# Designing a minibinder for a Trichosporon asahii MPN domain protein

The target is an MPN domain-containing protein from Trichosporon asahii var. asahii.

Target sequence: MSVTLSASAYTLPLLHAARHPASTVLGLLLARGAEIVEALPILHRYASLSLTIDTALRFVRAHAKDNGLTIAGVYIANEDGSTKVPRVAERLLETIRKENPSTIGLVLDNSKLGTSEPIYVSAAQVTFPSQAECEKAIQAVKKGGAHKSLVDFDDYMDDSNSDWPENMQAKKALA

Starting binder sequence: GEFSIEILEALFRLLKREIKNGNPKMLKIIRRVLEENEDFPENSKDESARRIFKRLLDIVEEL

A model of the two together, with the target as the first chain:
Amino acid sequence: MSVTLSASAYTLPLLHAARHPASTVLGLLLARGAEIVEALPILHRYASLSLTIDTALRFVRAHAKDNGLTIAGVYIANEDGSTKVPRVAERLLETIRKENPSTIGLVLDNSKLGTSEPIYVSAAQVTFPSQAECEKAIQAVKKGGAHKSLVDFDDYMDDSNSDWPENMQAKKALA
Amino acid sequence: GEFSIEILEALFRLLKREIKNGNPKMLKIIRRVLEENEDFPENSKDESARRIFKRLLDIVEEL
């Protein structure tokens, strides 16, 4: 079965990676049916990884339920630019797959950033947004600076004013 | 689904912070986390974890 990735869910993980170019970033993907409609940025720091992920997962489950969504994926952008799924992401996928076996892993492939191809790789079959929508995501970083206002759950742990579930400032910059 | 002491202490710190700052969106999410797991104290053998969880529940119910 194929899963569809919305323009928003395609764009937000790129903004997350661009916000923290020297770090591995990780987040969660939320779906309504077969369409992944949201990406929630979780971490950019490895130091408190286990506590951050466990706490974030509880928050994300509650958020998803309130919005009629399910957790359907994990996204990763590795600091070294590789397309490997790191061990921590494999463990998170295993955990989520106990509840949703169709949960996908989505990894940013840095080698595709300068191309017209979709910028992510997955073992799952993914339908990506139109080429125009994918190009819009790249331009949001290169010309719009939308990533500069992106916040994640790591930020939230330090500052209650971080709007990590909605990221309205980053989303406004995409408009 | 178990709550470790570390997770409960993080939730407690976050709840206190959100109450002080008056963030209704995050307070709603924290309340949901606790309410969806309200049977945790009945299923946990860790007395300290049960006590912290019940305290968190009491706090959110007063909001």

Every structure here is a computed model, and every binding outcome is a prediction drawn from those models, not a measurement.

## 1. What does I29→V do?

The binder's I29, in helix 2, rests against the target's F59. The variant scores below the starting design, which remains the current lead. It cannot be placed reliably on the target, perhaps because valine, one carbon shorter, covers the aromatic ring less well.

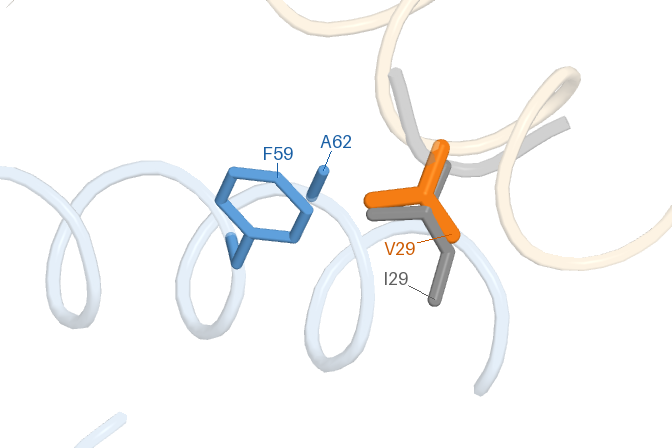
I29→V beside the target's F59 and A62, with the old side chain gray, the new one orange and target residues blue. These views use one predicted model apiece and draw its polar contacts as dashes; the text counts only contacts that most of the models share.

## 2. What happens with R17→S?

In helix 1, R17 hydrogen-bonds to the backbone of the target's Y156 and leans on D159. The mutation is predicted to be harmless but no improvement, and is not kept. Serine hydrogen-bonds to the target's S160 instead, which may offset what is lost.

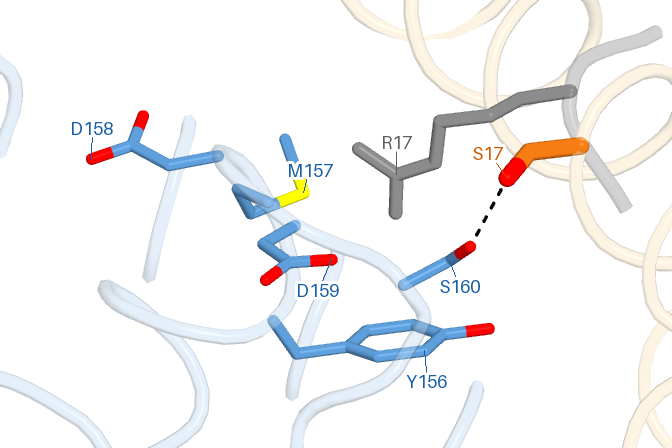
R17→S with target residues Y156 through S160.

## 3. How does A10→L fare?

A10, in helix 1, only grazes the target's L51, T55 and M157. This variant is a far better predicted binder and becomes the current lead. Leucine sits snugly against those same residues, probably filling a largely hydrophobic hollow that alanine leaves open. Elsewhere, the binder's V33 gains contact with the target's F59, and E18 hydrogen-bonds to S160.

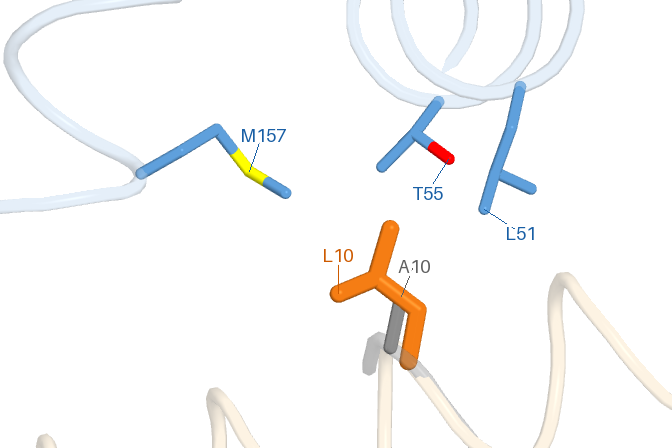
A10→L with the target's L51, T55 and M157.

## 4. What about E2→Y, R17→V, N23→S and K28→L?

E2's backbone hydrogen-bonds to the target's R58, and K28 brushes D66. R17 now bonds to the target backbone at Y156 and M157, as the loop residue N23 does at S160. Together, the mutations are predicted to be very harmful. No dependable complex emerges. Valine cannot make arginine's hydrogen bonds, but any of the changes could contribute.

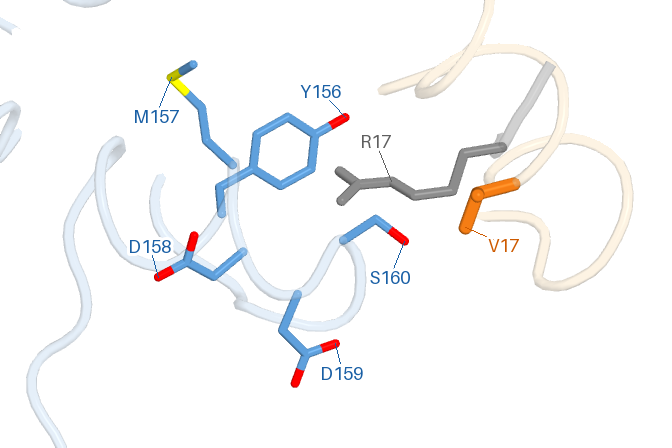
R17→V with target residues Y156 through S160.

## 5. What does N23→E change?

N23 links the loop between helices 1 and 2 to the target's S160 backbone. The variant scores below the current lead. Glutamate finds no lasting partner, and the binder's E18 also loses its bond to S160. A negative charge is likely unwelcome near the target's D158, D159 and D163.

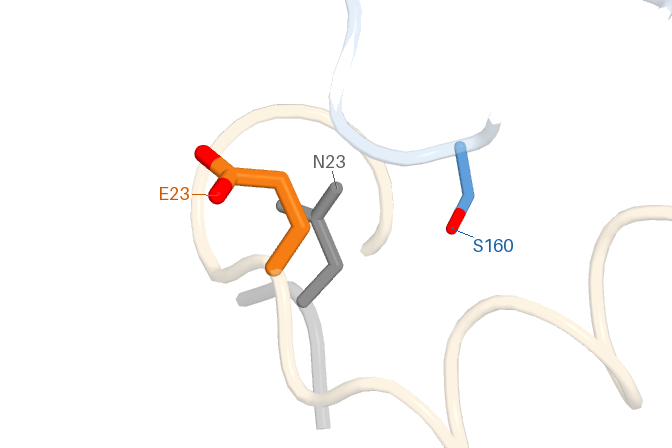
N23→E with the target's S160.

## 6. How do R17→N, E18→K, I29→T and R32→M combine?

R17 and E18 hold the target's Y156–S160 stretch through hydrogen bonds, I29 touches F59, and R32 forms a salt bridge with D66. The result is a much poorer predicted binder. Its position on the target is uncertain, and with polar and hydrophobic contacts altered together, no single cause stands out.

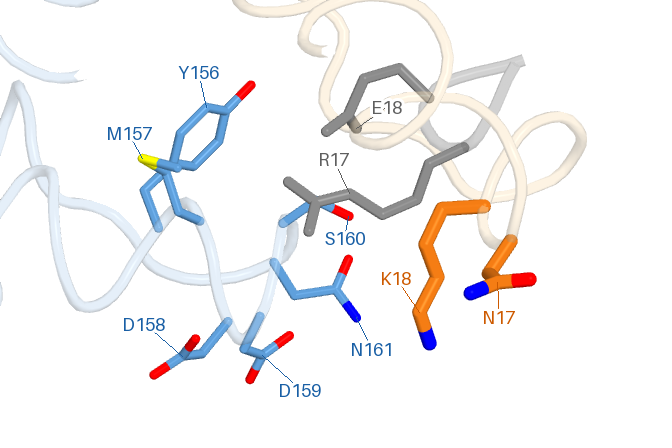
R17→N and E18→K with target residues Y156 through N161.

## 7. What comes of L10→Q, L14→V, V33→N and E36→K?

L10 lies against the target's L51, T55 and M157, L14 against F59, Y156 and M157, and V33 against R58 and F59. E36 pairs with the target's K65. This variant scores far below the current lead, with no trustworthy placement. Polar amides on the hydrophobic face, a smaller residue at 14 and a lysine facing a lysine are all plausible costs.

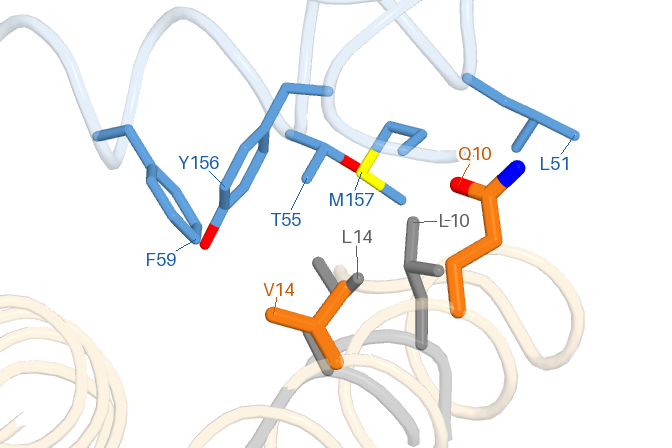
L14→V and L10→Q with the target's L51, T55, F59, Y156 and M157.

## 8. What is the effect of R17→I?

R17 donates hydrogen bonds to the target's Y156 and M157 backbone and rests on S160. The swap is predicted to be very harmful. Isoleucine hardly reaches S160, the binder's E18 and N23 lose their bonds to it, and K25 loses its salt bridge to the target's D163. Unlike serine earlier, isoleucine offers no substitute hydrogen bond, which may loosen the whole polar patch.

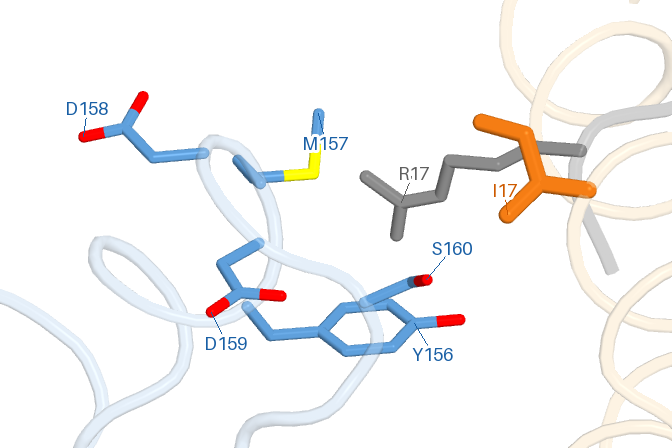
R17→I with target residues Y156 through S160.

## 9. Where do F3→V, I7→M, I30→T and S48→V lead?

F3 contacts the target's R58, I7 contacts L51, D54 and R58, and I30 contacts F59. S48, in helix 3, has no regular target partner. The combination is a far poorer predicted binder. V3 only skims R58, M7 misses L51, and V48 stays out of contact. Both T30 and the binder's L14 lose F59, so thinner hydrophobic cover may be responsible.

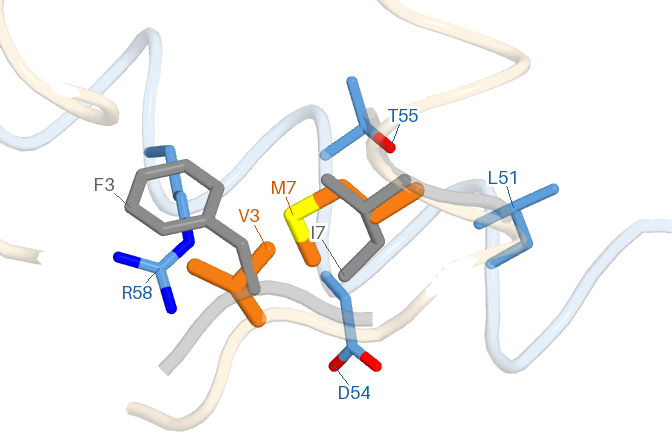
I7→M and F3→V with the target's L51, D54, T55 and R58.

## 10. How does R17→Y behave?

Tyrosine replaces the arginine that bonds to the target's Y156 and M157 backbone. The variant scores far below the current lead, and no convincing complex forms. Tyrosine can hydrogen-bond, but its rigid ring probably cannot position the hydroxyl where flexible arginine or small serine finds a partner.

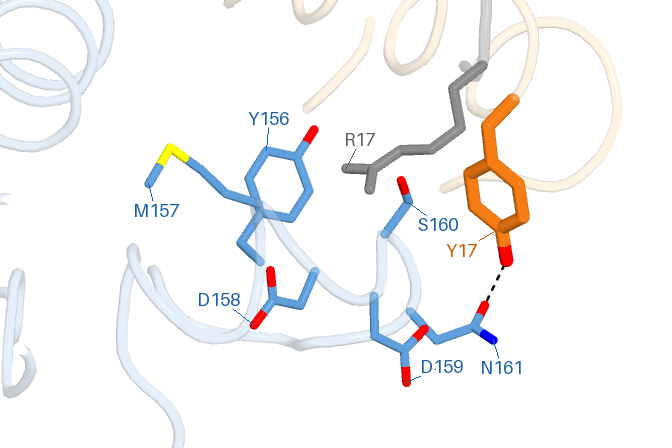
R17→Y with target residues Y156 through N161.

## 11. What follows from L10→F, L14→I, R17→M and K25→E?

L10 and L14 cover the target's hydrophobic patch around M157, R17 bonds to the adjacent backbone, and K25 forms salt bridges with the target's D163 and E166. This set is predicted to be very harmful. The modeled binding position is unreliable. Glutamate at 25 would face like charges, though the reshaped hydrophobic face or the loss of arginine could matter as much.

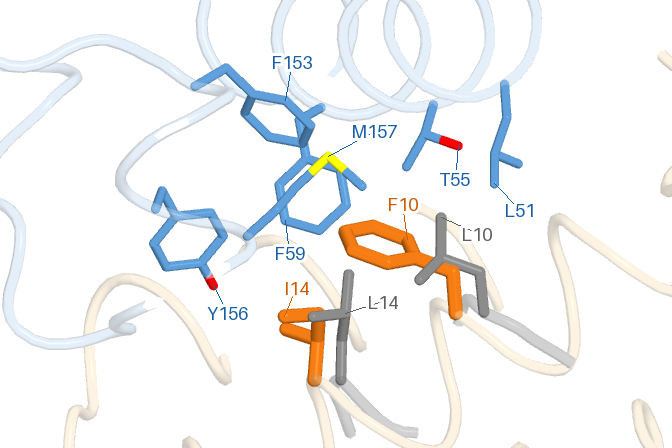
L10→F and L14→I with the target's L51, T55, F59, F153, Y156 and M157.

## 12. What do E2→P, P24→E, I29→L and E36→N add up to?

E2's backbone bonds to the target's R58, I29 touches F59, E36 pairs with K65, and P24 makes no consistent target contact. The variant scores about level with the current lead and is set aside. P2 keeps the backbone bond, and E24 stays unengaged. L29 reaches the target's A62 and H63 as well as F59, while N36 gives up the salt bridge, so gains and losses may cancel.

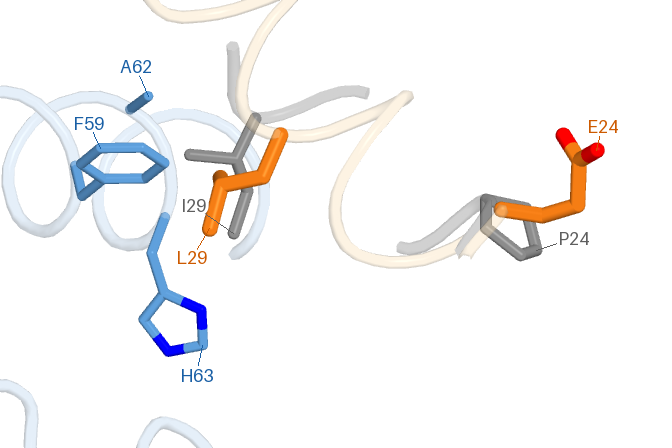
I29→L and P24→E with the target's F59, A62 and H63.

## 13. What happens with I7→M, I30→T, E36→N and N37→I?

I7 sits against the target's L51, D54 and R58, I30 against F59 and E36 against K65, while N37 has no stable partner there. This is a much poorer predicted binder. M7 loses R58, T30 scarcely meets F59, and neither N36 nor I37 engages the target. Threonine at 30 again accompanies weaker cover of F59, but it is never tested alone.

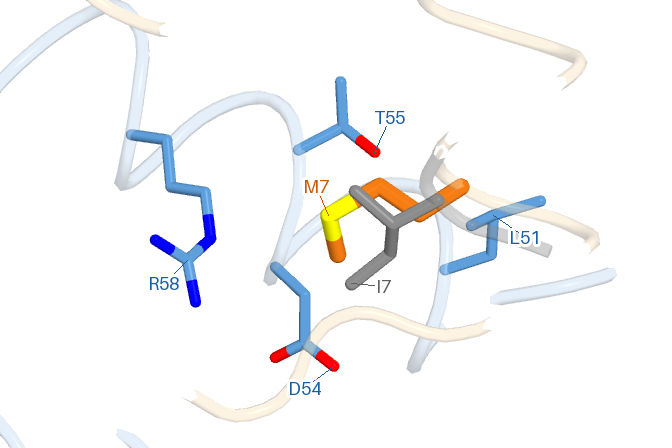
I7→M with the target's L51, D54, T55 and R58.

## 14. How about I7→V, E18→Y, N23→Y and E36→W?

I7 touches the target's L51, D54 and R58. E18 hydrogen-bonds to Y156 and S160, N23 to S160, and E36 pairs with K65. The variant scores far below the current lead and has no well-defined place on the target. Bulky aromatics may fit these polar sites badly, and valine shortens the reach at 7.

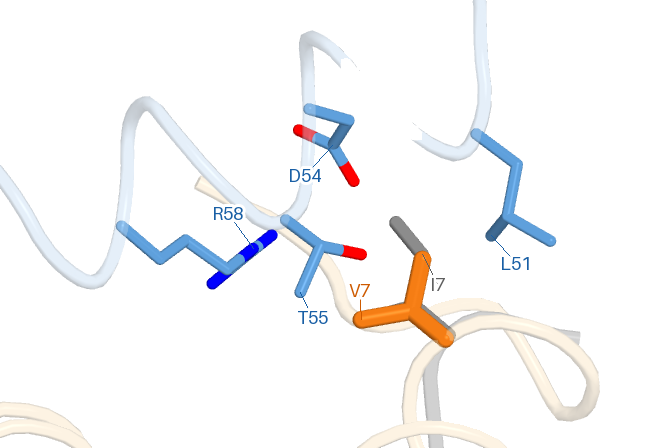
I7→V with the target's L51, D54, T55 and R58.

## 15. What do F3→I, L10→V, L14→F and R17→K do?

F3 leans on the target's R58, L10 on L51, T55 and M157, and L14 on F59, Y156 and M157, beside R17's backbone bonds. The mutations are predicted to be very harmful as a group. I3 keeps R58 and F14 adds the target's F153, but V10 retains only M157. K17 loses the backbone bonds, suggesting that positive charge alone does not replace arginine.

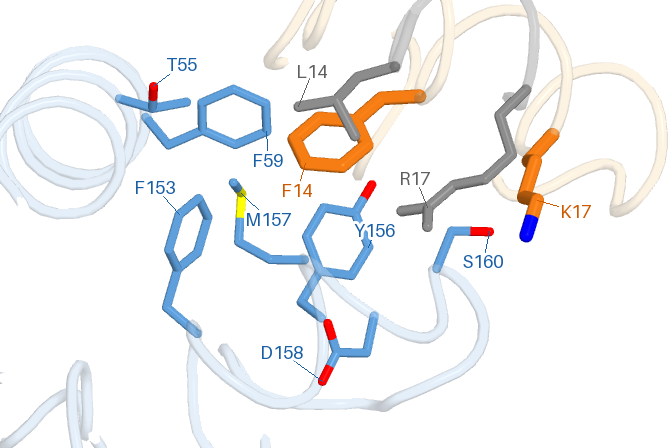
L14→F and R17→K with the target's T55, F59, F153, Y156, M157, D158 and S160.

## 16. How do G1→S, E2→P, I7→M and I29→L work together?

G1 has no persistent target contact, E2's backbone bonds to the target's R58, I7 touches L51, D54 and R58, and I29 touches F59. The variant scores above the current lead and replaces it, carrying all these mutations forward. S1 takes over the backbone bond from position 2, M7 keeps isoleucine's partners, and L29 extends to A62 and H63. That broader packing may help with E36's salt bridge intact, though no mutation can be credited alone.

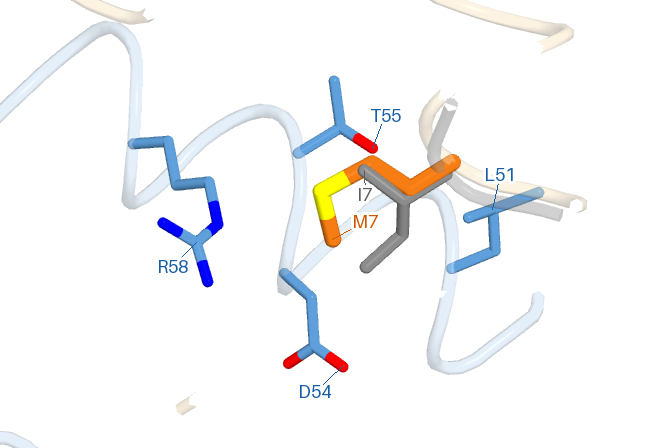
I7→M with the target's L51, D54, T55 and R58.

## 17. What comes of E6→K, N21→L, K25→Y and L29→V?

E6 rests on the target's L51, N21 brushes S160, K25 pairs with D163 and E166, and L29 spans F59, A62 and H63. The outcome is a far poorer predicted binder. K6 and L21 make only glancing contact. Y25 hydrogen-bonds to H63 but forfeits the salt bridges, and V29 keeps only F59. Lost charge pairing and reduced packing probably both contribute.

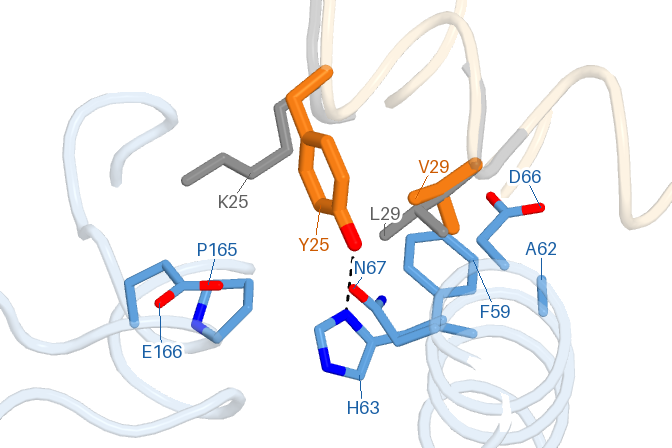
K25→Y and L29→V with the target's F59, A62, H63, D66, P165 and E166.

## 18. What about F3→W, E6→S, E18→P and K28→E?

F3 contacts the target's R58, E6 contacts L51, E18 bonds to Y156 and S160, and K28 lightly touches D66. The variant scores far below the current lead, without a credible bound arrangement. Proline removes E18's side-chain bonds and may distort helix 1, although the other mutations could share the blame.

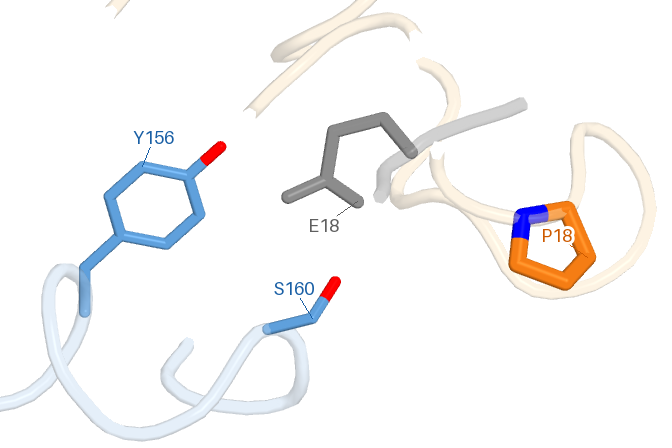
E18→P, with the variant overlaid on the earlier design's pose, near the target's Y156 and S160.

## What the predictions favor against this target

The best design is variant 16, a far better predicted binder than the start. It carries G1→S, E2→P, I7→M, A10→L and I29→L.

Final binder sequence: SPFSIEMLELLFRLLKREIKNGNPKMLKLIRRVLEENEDFPENSKDESARRIFKRLLDIVEEL

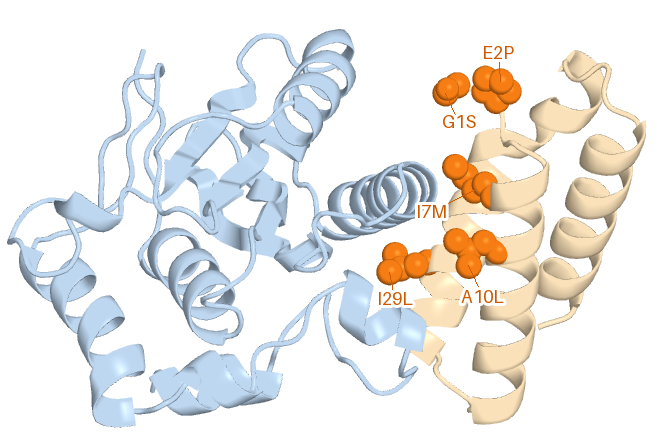
The whole final complex, with the target pale blue, the binder pale orange and side chains that differ from the start as orange spheres.

The predictions favor a well-filled hydrophobic center. Leucine at binder position 10, against the target's L51, T55 and M157, is the clearest single gain. The binder's L11, L14, M26, L29, I30 and V33 surround the target's F59, while F3 and M7 lie against R58. Variants with smaller or polar residues on this face score lower, though mostly in combinations.

Around that center, the models favor matched polar groups. The binder's R17, E18 and N23 hydrogen-bond to the target's Y156–S160 stretch. K25 and R32 supply positive charge for the target's D163, E166 and D66, and E36 supplies negative charge for K65. The clearest things to avoid are isoleucine or tyrosine at 17, glutamate at 23 and valine at 29, each predicted to be harmful on its own.